# Side-chain replacements in a nanobody against a Bdellovibrionales sigma factor

The nanobody (VHH) covers a largely helical surface of an RNA polymerase sigma factor from Bdellovibrionales, where leucine, isoleucine and aromatic side chains lie among arginines and glutamines. All structures are predictions, and every change in binding reflects a computed assessment of the modelled interface rather than a measurement.

Target sequence, possibly a single domain: MNDLSDEDLLIKLSEGERKALDILYLRHSGRVLSYALKRRLSQERAEDLLQIVFLQIYRKKHLYDPKHSALAWIYVITRSELKDYRNREIKDFLEWDDSLSQTDESAPIIEEKDEADALLKDLKPREQEVLRLRYLDEMEYNEIAALLQESESNIRQIVSRSLKFLRGQKPKGASK

Starting nanobody sequence: EVQLVESGGGLVQAGGSLRLSCVASGIILGGRIMAWYRQPPGNERDWVATIWKTATDYADSVKGRFTVSRDNAKNTLYLQMNSLEPEDTATYYCWDDDDKIWGQGTLVTVSS

Residues are numbered sequentially along each chain, not by an antibody scheme. In the starting model, the binder's CDR1 meets target R18 and Y58. CDR2 extends across target Y25, Q51, I52, F54, L55, Q56 and R59, and framework W47 also touches R59. CDR3 approaches R18 and Y58 through a pair of aspartates.

Each variant is made from, and compared with, the baseline: the best design so far, initially the starting nanobody. All replacements are in the binder.

## 1. K53→N and D97→F

Combining K53→N in CDR2 with D97→F in CDR3 gives a variant that underperforms badly in silico. In the baseline, K53 rests against target Q51, while D97 touches and hydrogen-bonds to target Y58. Phenylalanine cannot make that bond, a plausible cost, but the variant has no reliable placement from which to read new contacts.

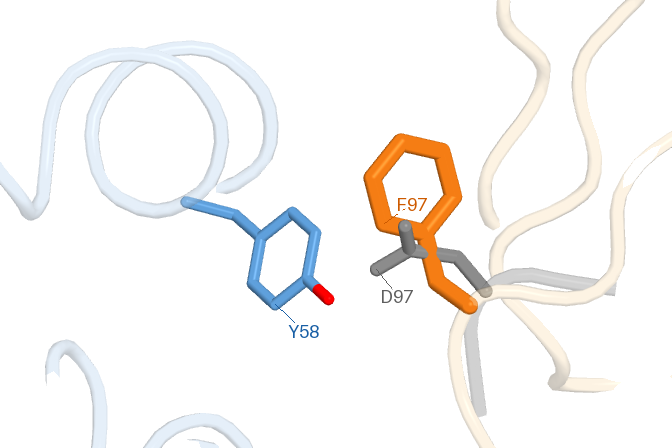
D97→F near target Y58, overlaid on the baseline pose, with the old side chain gray, the new one orange and target residues blue. The close-ups each come from a single predicted structure, whose polar contacts are dashed; the text counts only contacts that most of the models share.

## 2. I33→P, A55→E and D57→N

With I33→P in CDR1 and A55→E and D57→N in CDR2, the design underperforms heavily in silico. Its docking is uncertain, and each replacement could contribute. Proline constrains the backbone where I33 meets target R18 and Y58. Glutamate brings charge to A55's place beside target Q51, I52 and L55. Asparagine lacks the charge for D57's salt bridge to target R59.

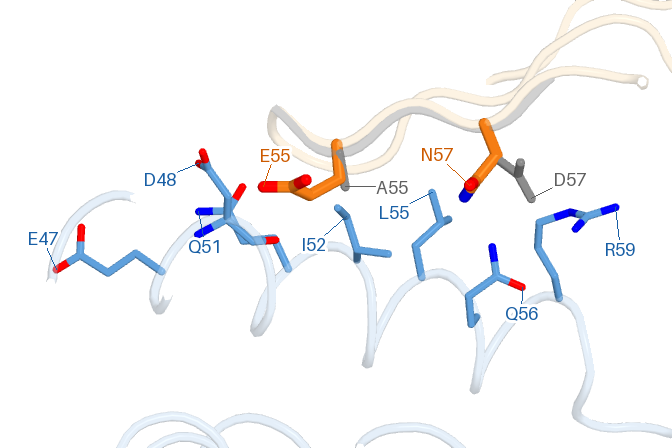
A55→E and D57→N, overlaid on the baseline pose near target Q51, I52, L55, Q56 and R59.

## 3. I33→W and D57→I

I33→W with D57→I underperforms by a wide margin in silico. W33 keeps target R18 and Y58 and also reaches L21 and L55. I57 lies against target L55, Q56 and R59, but has neither the aspartate's hydrogen bond to Q56 nor its salt bridge to R59. Binder D97 gains a salt bridge to R18, while W52 loses target F54 and D98 loses its packing against R18. The added nonpolar contact apparently fails to offset the losses.

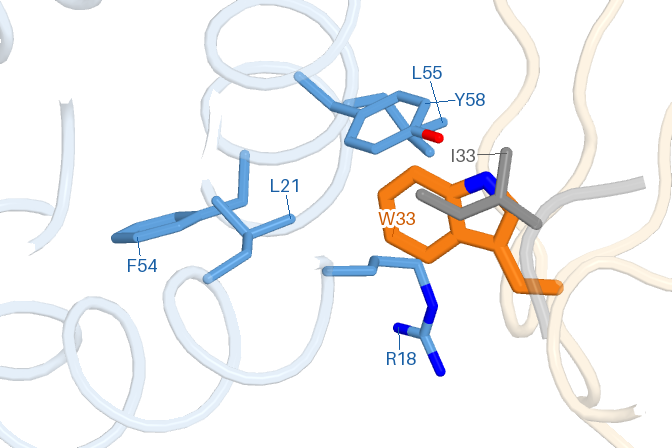
I33→W among target R18, L21, F54, L55 and Y58.

## 4. W52→M, K53→L and D97→F

The set W52→M, K53→L and D97→F markedly underperforms in silico. Baseline W52 spreads its ring over target Y25, Q51, F54 and L55, a surface that flexible methionine may cover poorly. K53's neighbouring contact with Q51 is also altered, and D97's hydrogen bond to target Y58 becomes impossible. With no dependable pose, these effects cannot be separated.

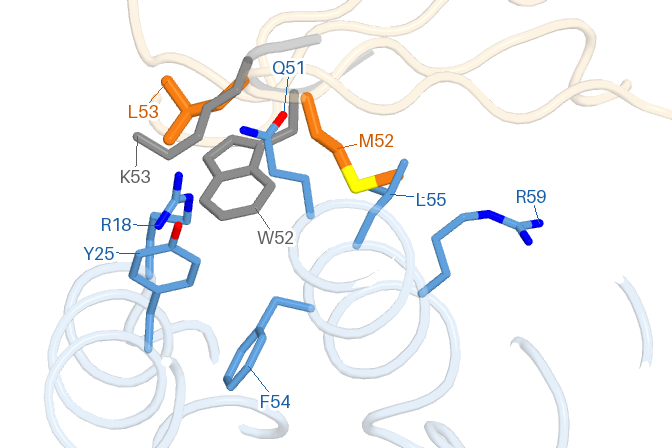
W52→M and K53→L, overlaid on the baseline pose near target Y25, Q51, F54 and L55.

## 5. I33→V, K53→L and D99→Y

In silico, I33→V, K53→L and D99→Y together greatly underperform the baseline. Valine shortens the side chain facing target R18 and Y58, leucine removes a charge beside target Q51, and tyrosine replaces a CDR3 residue with no persistent target contact. The variant's position is unresolved, and the old contacts do not explain so large a drop.

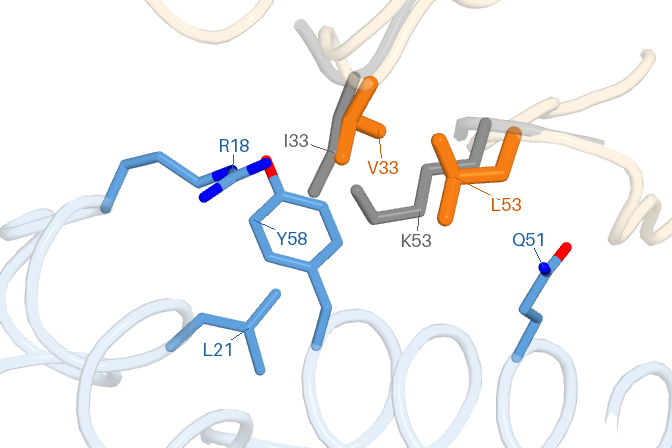
I33→V and K53→L with target R18, L21, Q51 and Y58.

## 6. D57→Q and D98→W

Pairing D57→Q with the CDR3 replacement D98→W yields a design that severely underperforms in silico. Baseline D57 forms a salt bridge with target R59, and D98 forms one with target R18. Neither neutral substitute can do so, which may be why no well-defined complex emerges.

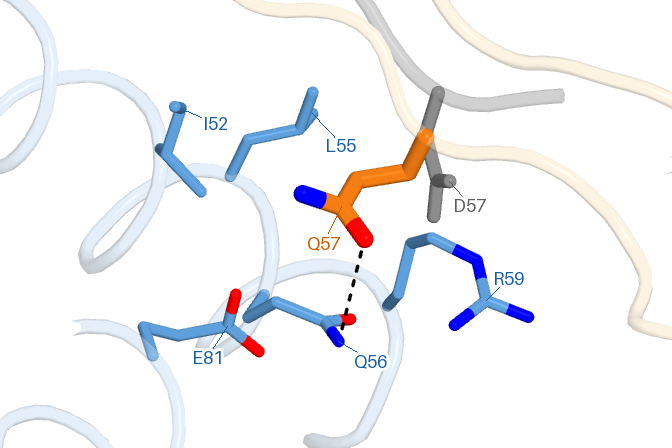
D57→Q near target I52, L55, Q56 and R59.

## 7. I33→L, A55→F and D57→Q

The variant carrying I33→L, A55→F and D57→Q underperforms sharply in silico. The nanobody shifts: L33 now meets target R59 and K60, F55 meets W73, V76 and L133, and Q57 meets H62 and L63. Binder W52 leaves target Q51 and F54, and K53 also leaves Q51. Extra bulk at 55 and lost charge at 57 may both disfavor the original placement.

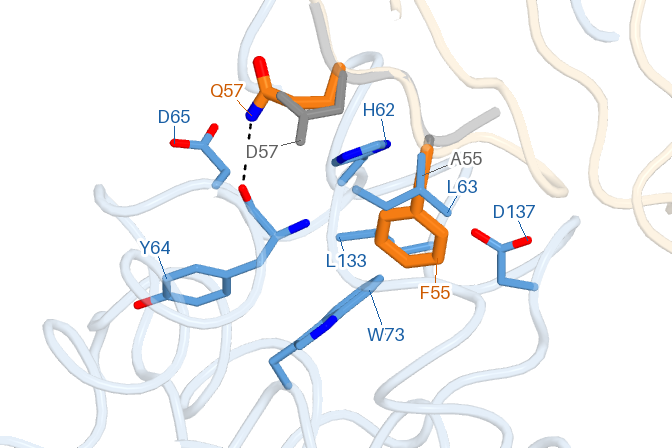
A55→F and D57→Q near target H62, L63, W73 and L133, with the old binder overlaid on the new pose.

## 8. I33→E and A55→N

I33→E plus A55→N underperforms substantially in silico. Both put polar groups where nonpolar side chains meet the target, I33 at R18 and Y58, and A55 at Q51, I52 and L55. Glutamate could in principle pair with R18, but no credible pose supports that. Burying polar groups without suitable partners is a possible cost.

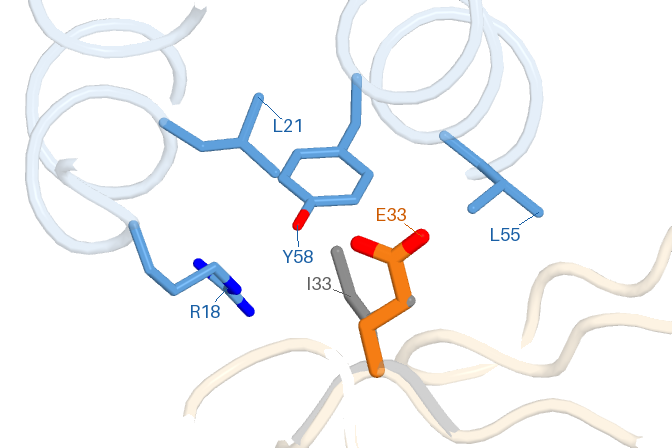
I33→E, overlaid on the baseline pose among target R18, L21, L55 and Y58.

## 9. I33→V and T54→K

With I33→V and the CDR2 replacement T54→K, the design outperforms the baseline in silico. V33 still touches target R18 and Y58. K54 keeps the backbone hydrogen bond to target Q51, though the threonine's additional bond is lost. Elsewhere, W52 gains contact with target L21, K53 with Y25 and D97 with R18, suggesting a closer overall fit. Neither replacement can be credited alone, and both enter the new baseline.

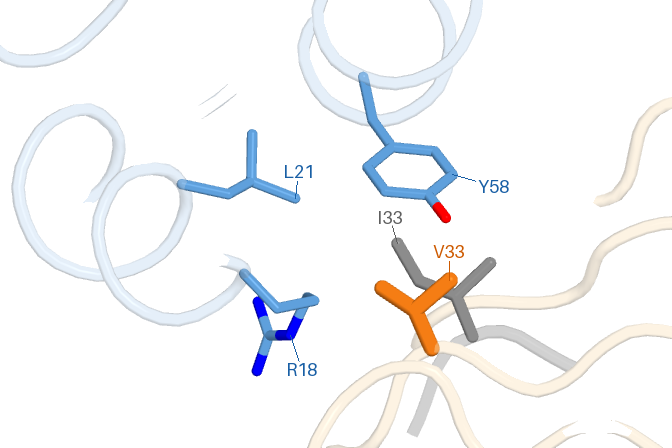
I33→V beside target R18, L21 and Y58.

## 10. G31→L and D57→S

G31→L in CDR1, together with D57→S, underperforms steeply in silico. Baseline G31 only grazes target R18, and leucine may crowd the loop there. Serine is uncharged and shorter than D57, which bonds to target Q56 and pairs with R59. Both explanations are tentative, since the prediction settles on no clear arrangement.

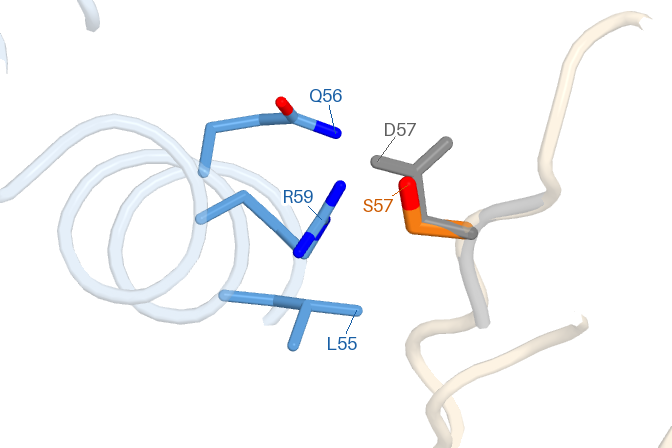
D57→S near target L55, Q56 and R59.

## 11. K53→P and A55→S

A design with K53→P and A55→S underperforms considerably in silico. Proline replaces the long side chain lying against target Y25 and Q51 and may distort CDR2. Serine adds a hydroxyl where A55 meets target Q51, I52 and L55. The resulting complex is too uncertain to show which matters more.

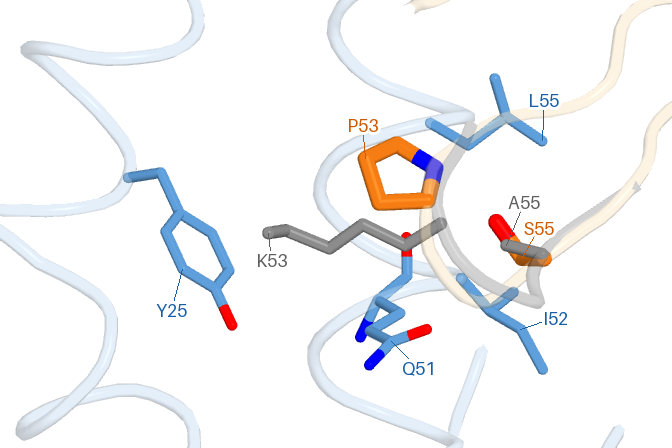
K53→P and A55→S, overlaid on the baseline pose near target Y25, Q51, I52 and L55.

## 12. V33→W, T50→W and K54→N

V33→W, with T50→W and K54→N in CDR2, underperforms drastically in silico. In the baseline, V33 touches target R18 and Y58, T50 just brushes L55, Y58 and R59, and K54's backbone bonds to Q51. Two tryptophans converging near Y58 could overfill the space, although the variant cannot be placed with any assurance.

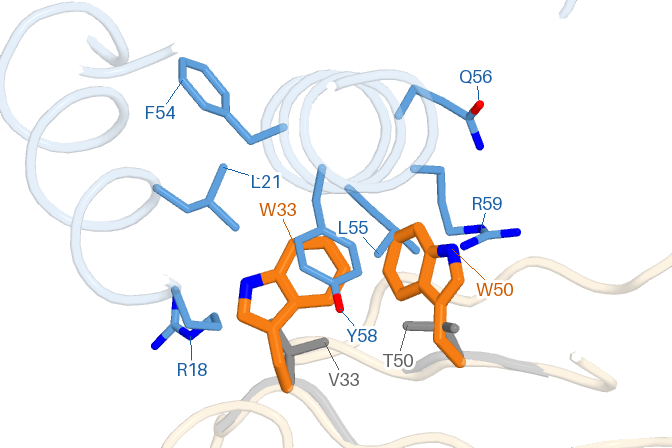
V33→W and T50→W, overlaid on the baseline pose near target R18, L55, Y58 and R59.

## 13. R32→H and K53→L

R32→H in CDR1, combined with K53→L, outperforms the baseline in silico. H32 lightly touches target R18, whereas R32 has no persistent contact. L53 keeps target Q51 but loses Y25. Contacts also disappear between binder W52 and target L21, D97 and R18, and K100 and G16. These changes do not explain the gain, though removing positive charge near R18 might help. Both replacements are carried forward, showing that the leucine of variants 4 and 5 can be tolerated.

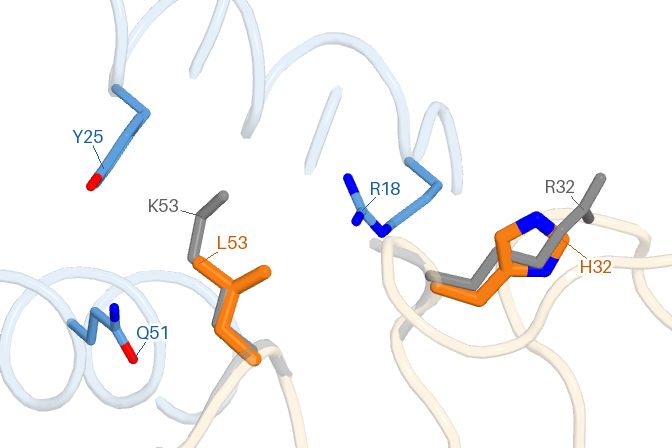
R32→H and K53→L with target R18, Y25 and Q51.

## 14. W52→F and L53→F

The adjacent replacements W52→F and L53→F strongly underperform in silico. F52 retains target Y25, F54 and L55 but no longer reaches Q51, while F53 touches Q51 as leucine does. The lost contact suggests that the larger tryptophan ring suits this patch better, but a penalty from F53 cannot be excluded.

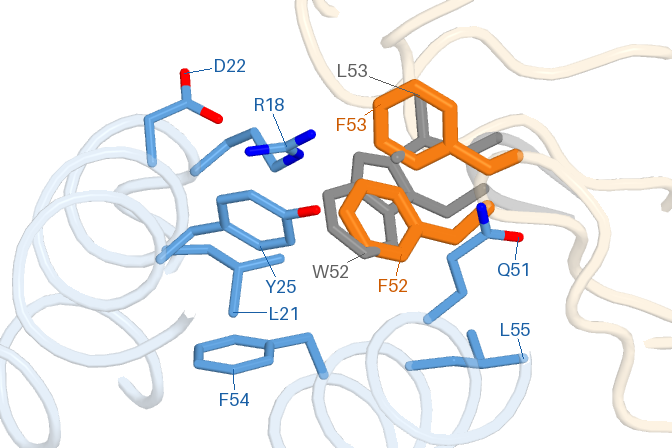
W52→F and L53→F near target Y25, Q51, F54 and L55.

## 15. D97→E and D98→Y

Introducing D97→E and D98→Y produces a variant that underperforms by a large margin in silico. Glutamate keeps the charge, but its length may disturb D97's hydrogen bond to target Y58. Tyrosine cannot reproduce D98's salt bridge to target R18. The new contacts are unknown because the docking is unreliable.

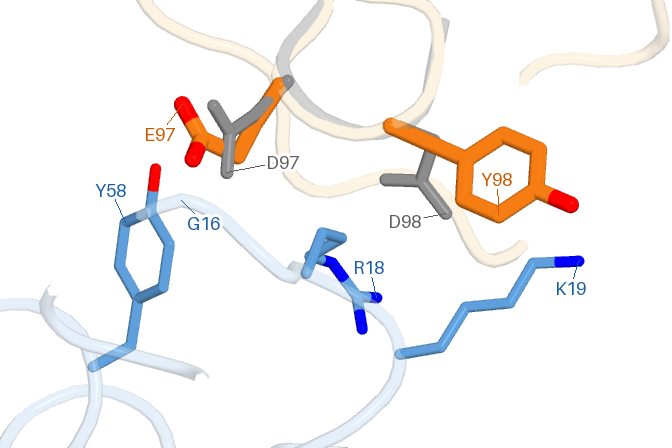
D97→E and D98→Y, overlaid on the baseline pose near target G16, R18, K19 and Y58.

## 16. V33→M and D57→Y

In silico, V33→M with D57→Y underperforms heavily. Methionine lengthens the side chain facing target R18 and Y58, and tyrosine puts a neutral ring where D57 bonds to target Q56 and R59. No convincing pose results. Every variant lacking D57 fares much worse, which implicates this aspartate, although it is never replaced alone.

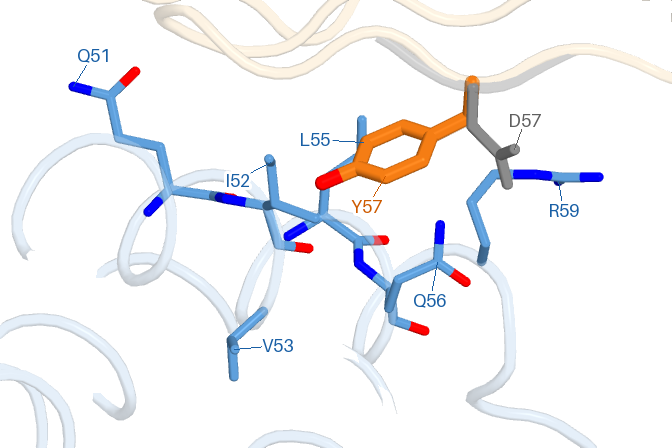
D57→Y, overlaid on the baseline pose near target I52, L55, Q56 and R59.

## 17. L53→R and K54→T

L53→R alongside K54→T underperforms the baseline in silico. R53 touches target Y25 as well as Q51. T54, however, only skims Q51, without the backbone hydrogen bond made by K54, and W52 trades its Q51 contact for target L21. A looser hold on Q51 may account for the decline.

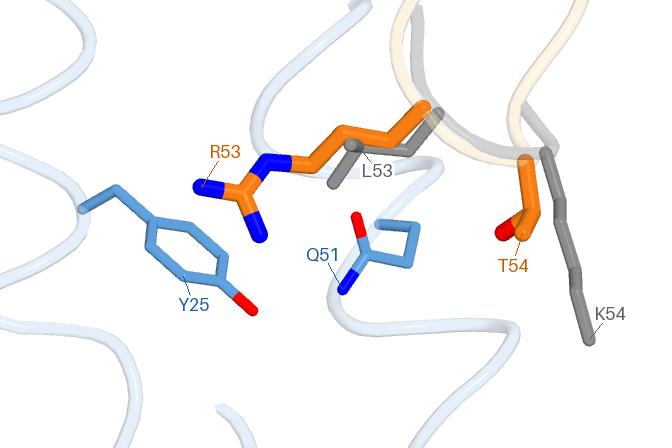
L53→R and K54→T beside target Y25 and Q51.

## 18. I28→T, G30→S and L53→R

I28→T and G30→S in CDR1, joined by L53→R, outperform the baseline in silico. Positions 28 and 30 make no lasting target contact before or after, so any effect is presumably indirect. R53 again spans target Y25 and Q51, now with K54's backbone bond intact, and D97 regains contact with target R18. The contrast with variant 17 is consistent with a benefit from keeping K54, but the CDR1 replacements also differ. All three replacements are kept.

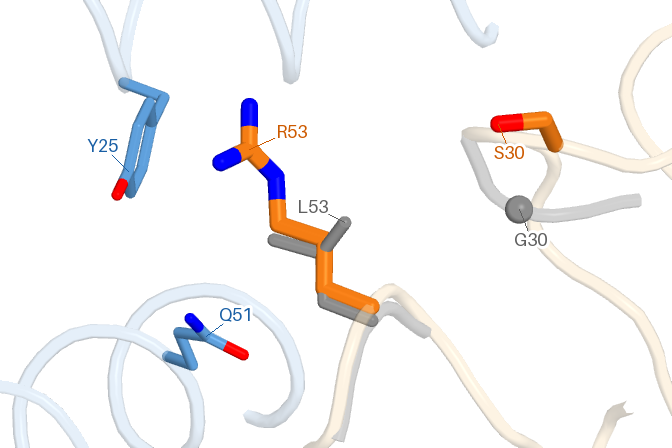
G30→S and L53→R, shown with target Y25 and Q51.

## The final design and what the target favors

Variant 18 is the best design overall. It far outperforms the starting nanobody in silico and has a confidently predicted interface. Its net replacements are I28→T, G30→S, R32→H, I33→V, K53→R and T54→K.

Final sequence: EVQLVESGGGLVQAGGSLRLSCVASGITLSGHVMAWYRQPPGNERDWVATIWRKATDYADSVKGRFTVSRDNAKNTLYLQMNSLEPEDTATYYCWDDDDKIWGQGTLVTVSS

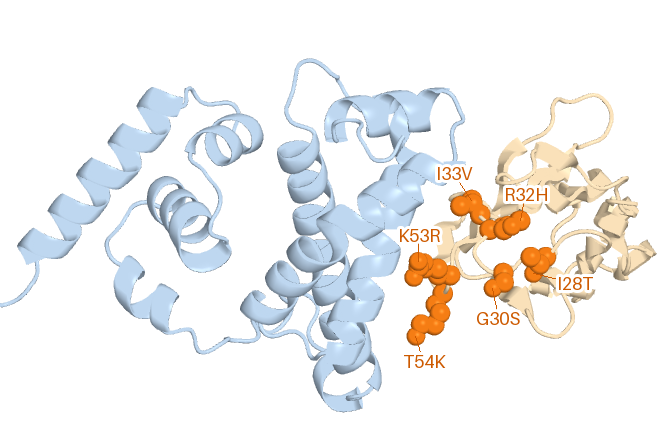
The final complex, with the target pale blue, the binder pale orange and side chains that differ from the start as orange spheres.

Because replacements always come in groups, preferences at single positions are inferences. The predictions favor aspartates facing the target's arginines: binder D57 pairs with R59 and hydrogen-bonds to Q56, while D98 pairs with R18. Binder D97 supplies a hydrogen bond to target Y58.

Between these polar anchors, the models favor tryptophan at binder position 52 against target Y25, Q51 and F54, alanine at 55 against Q51, I52 and L55, and a compact, branched nonpolar residue such as valine at 33 against R18 and Y58. Position 53 is more permissive, accepting lysine, leucine or arginine, with the longer two able to reach Y25. Backbone hydrogen bonds from binder K54 to target Q51 and from G31 to R18 complete the site, along with K100's bond to the backbone of target G16 and the contacts of W47 and T50 with R59.

The predictions argue against replacing aspartates 57, 97 or 98, shrinking W52, adding bulk or polarity at 33 or 55, enlarging G31 or T50, and placing proline at 33 or 53. On this surface, preserving charge pairing and fit appears to matter more than adding hydrophobic contact.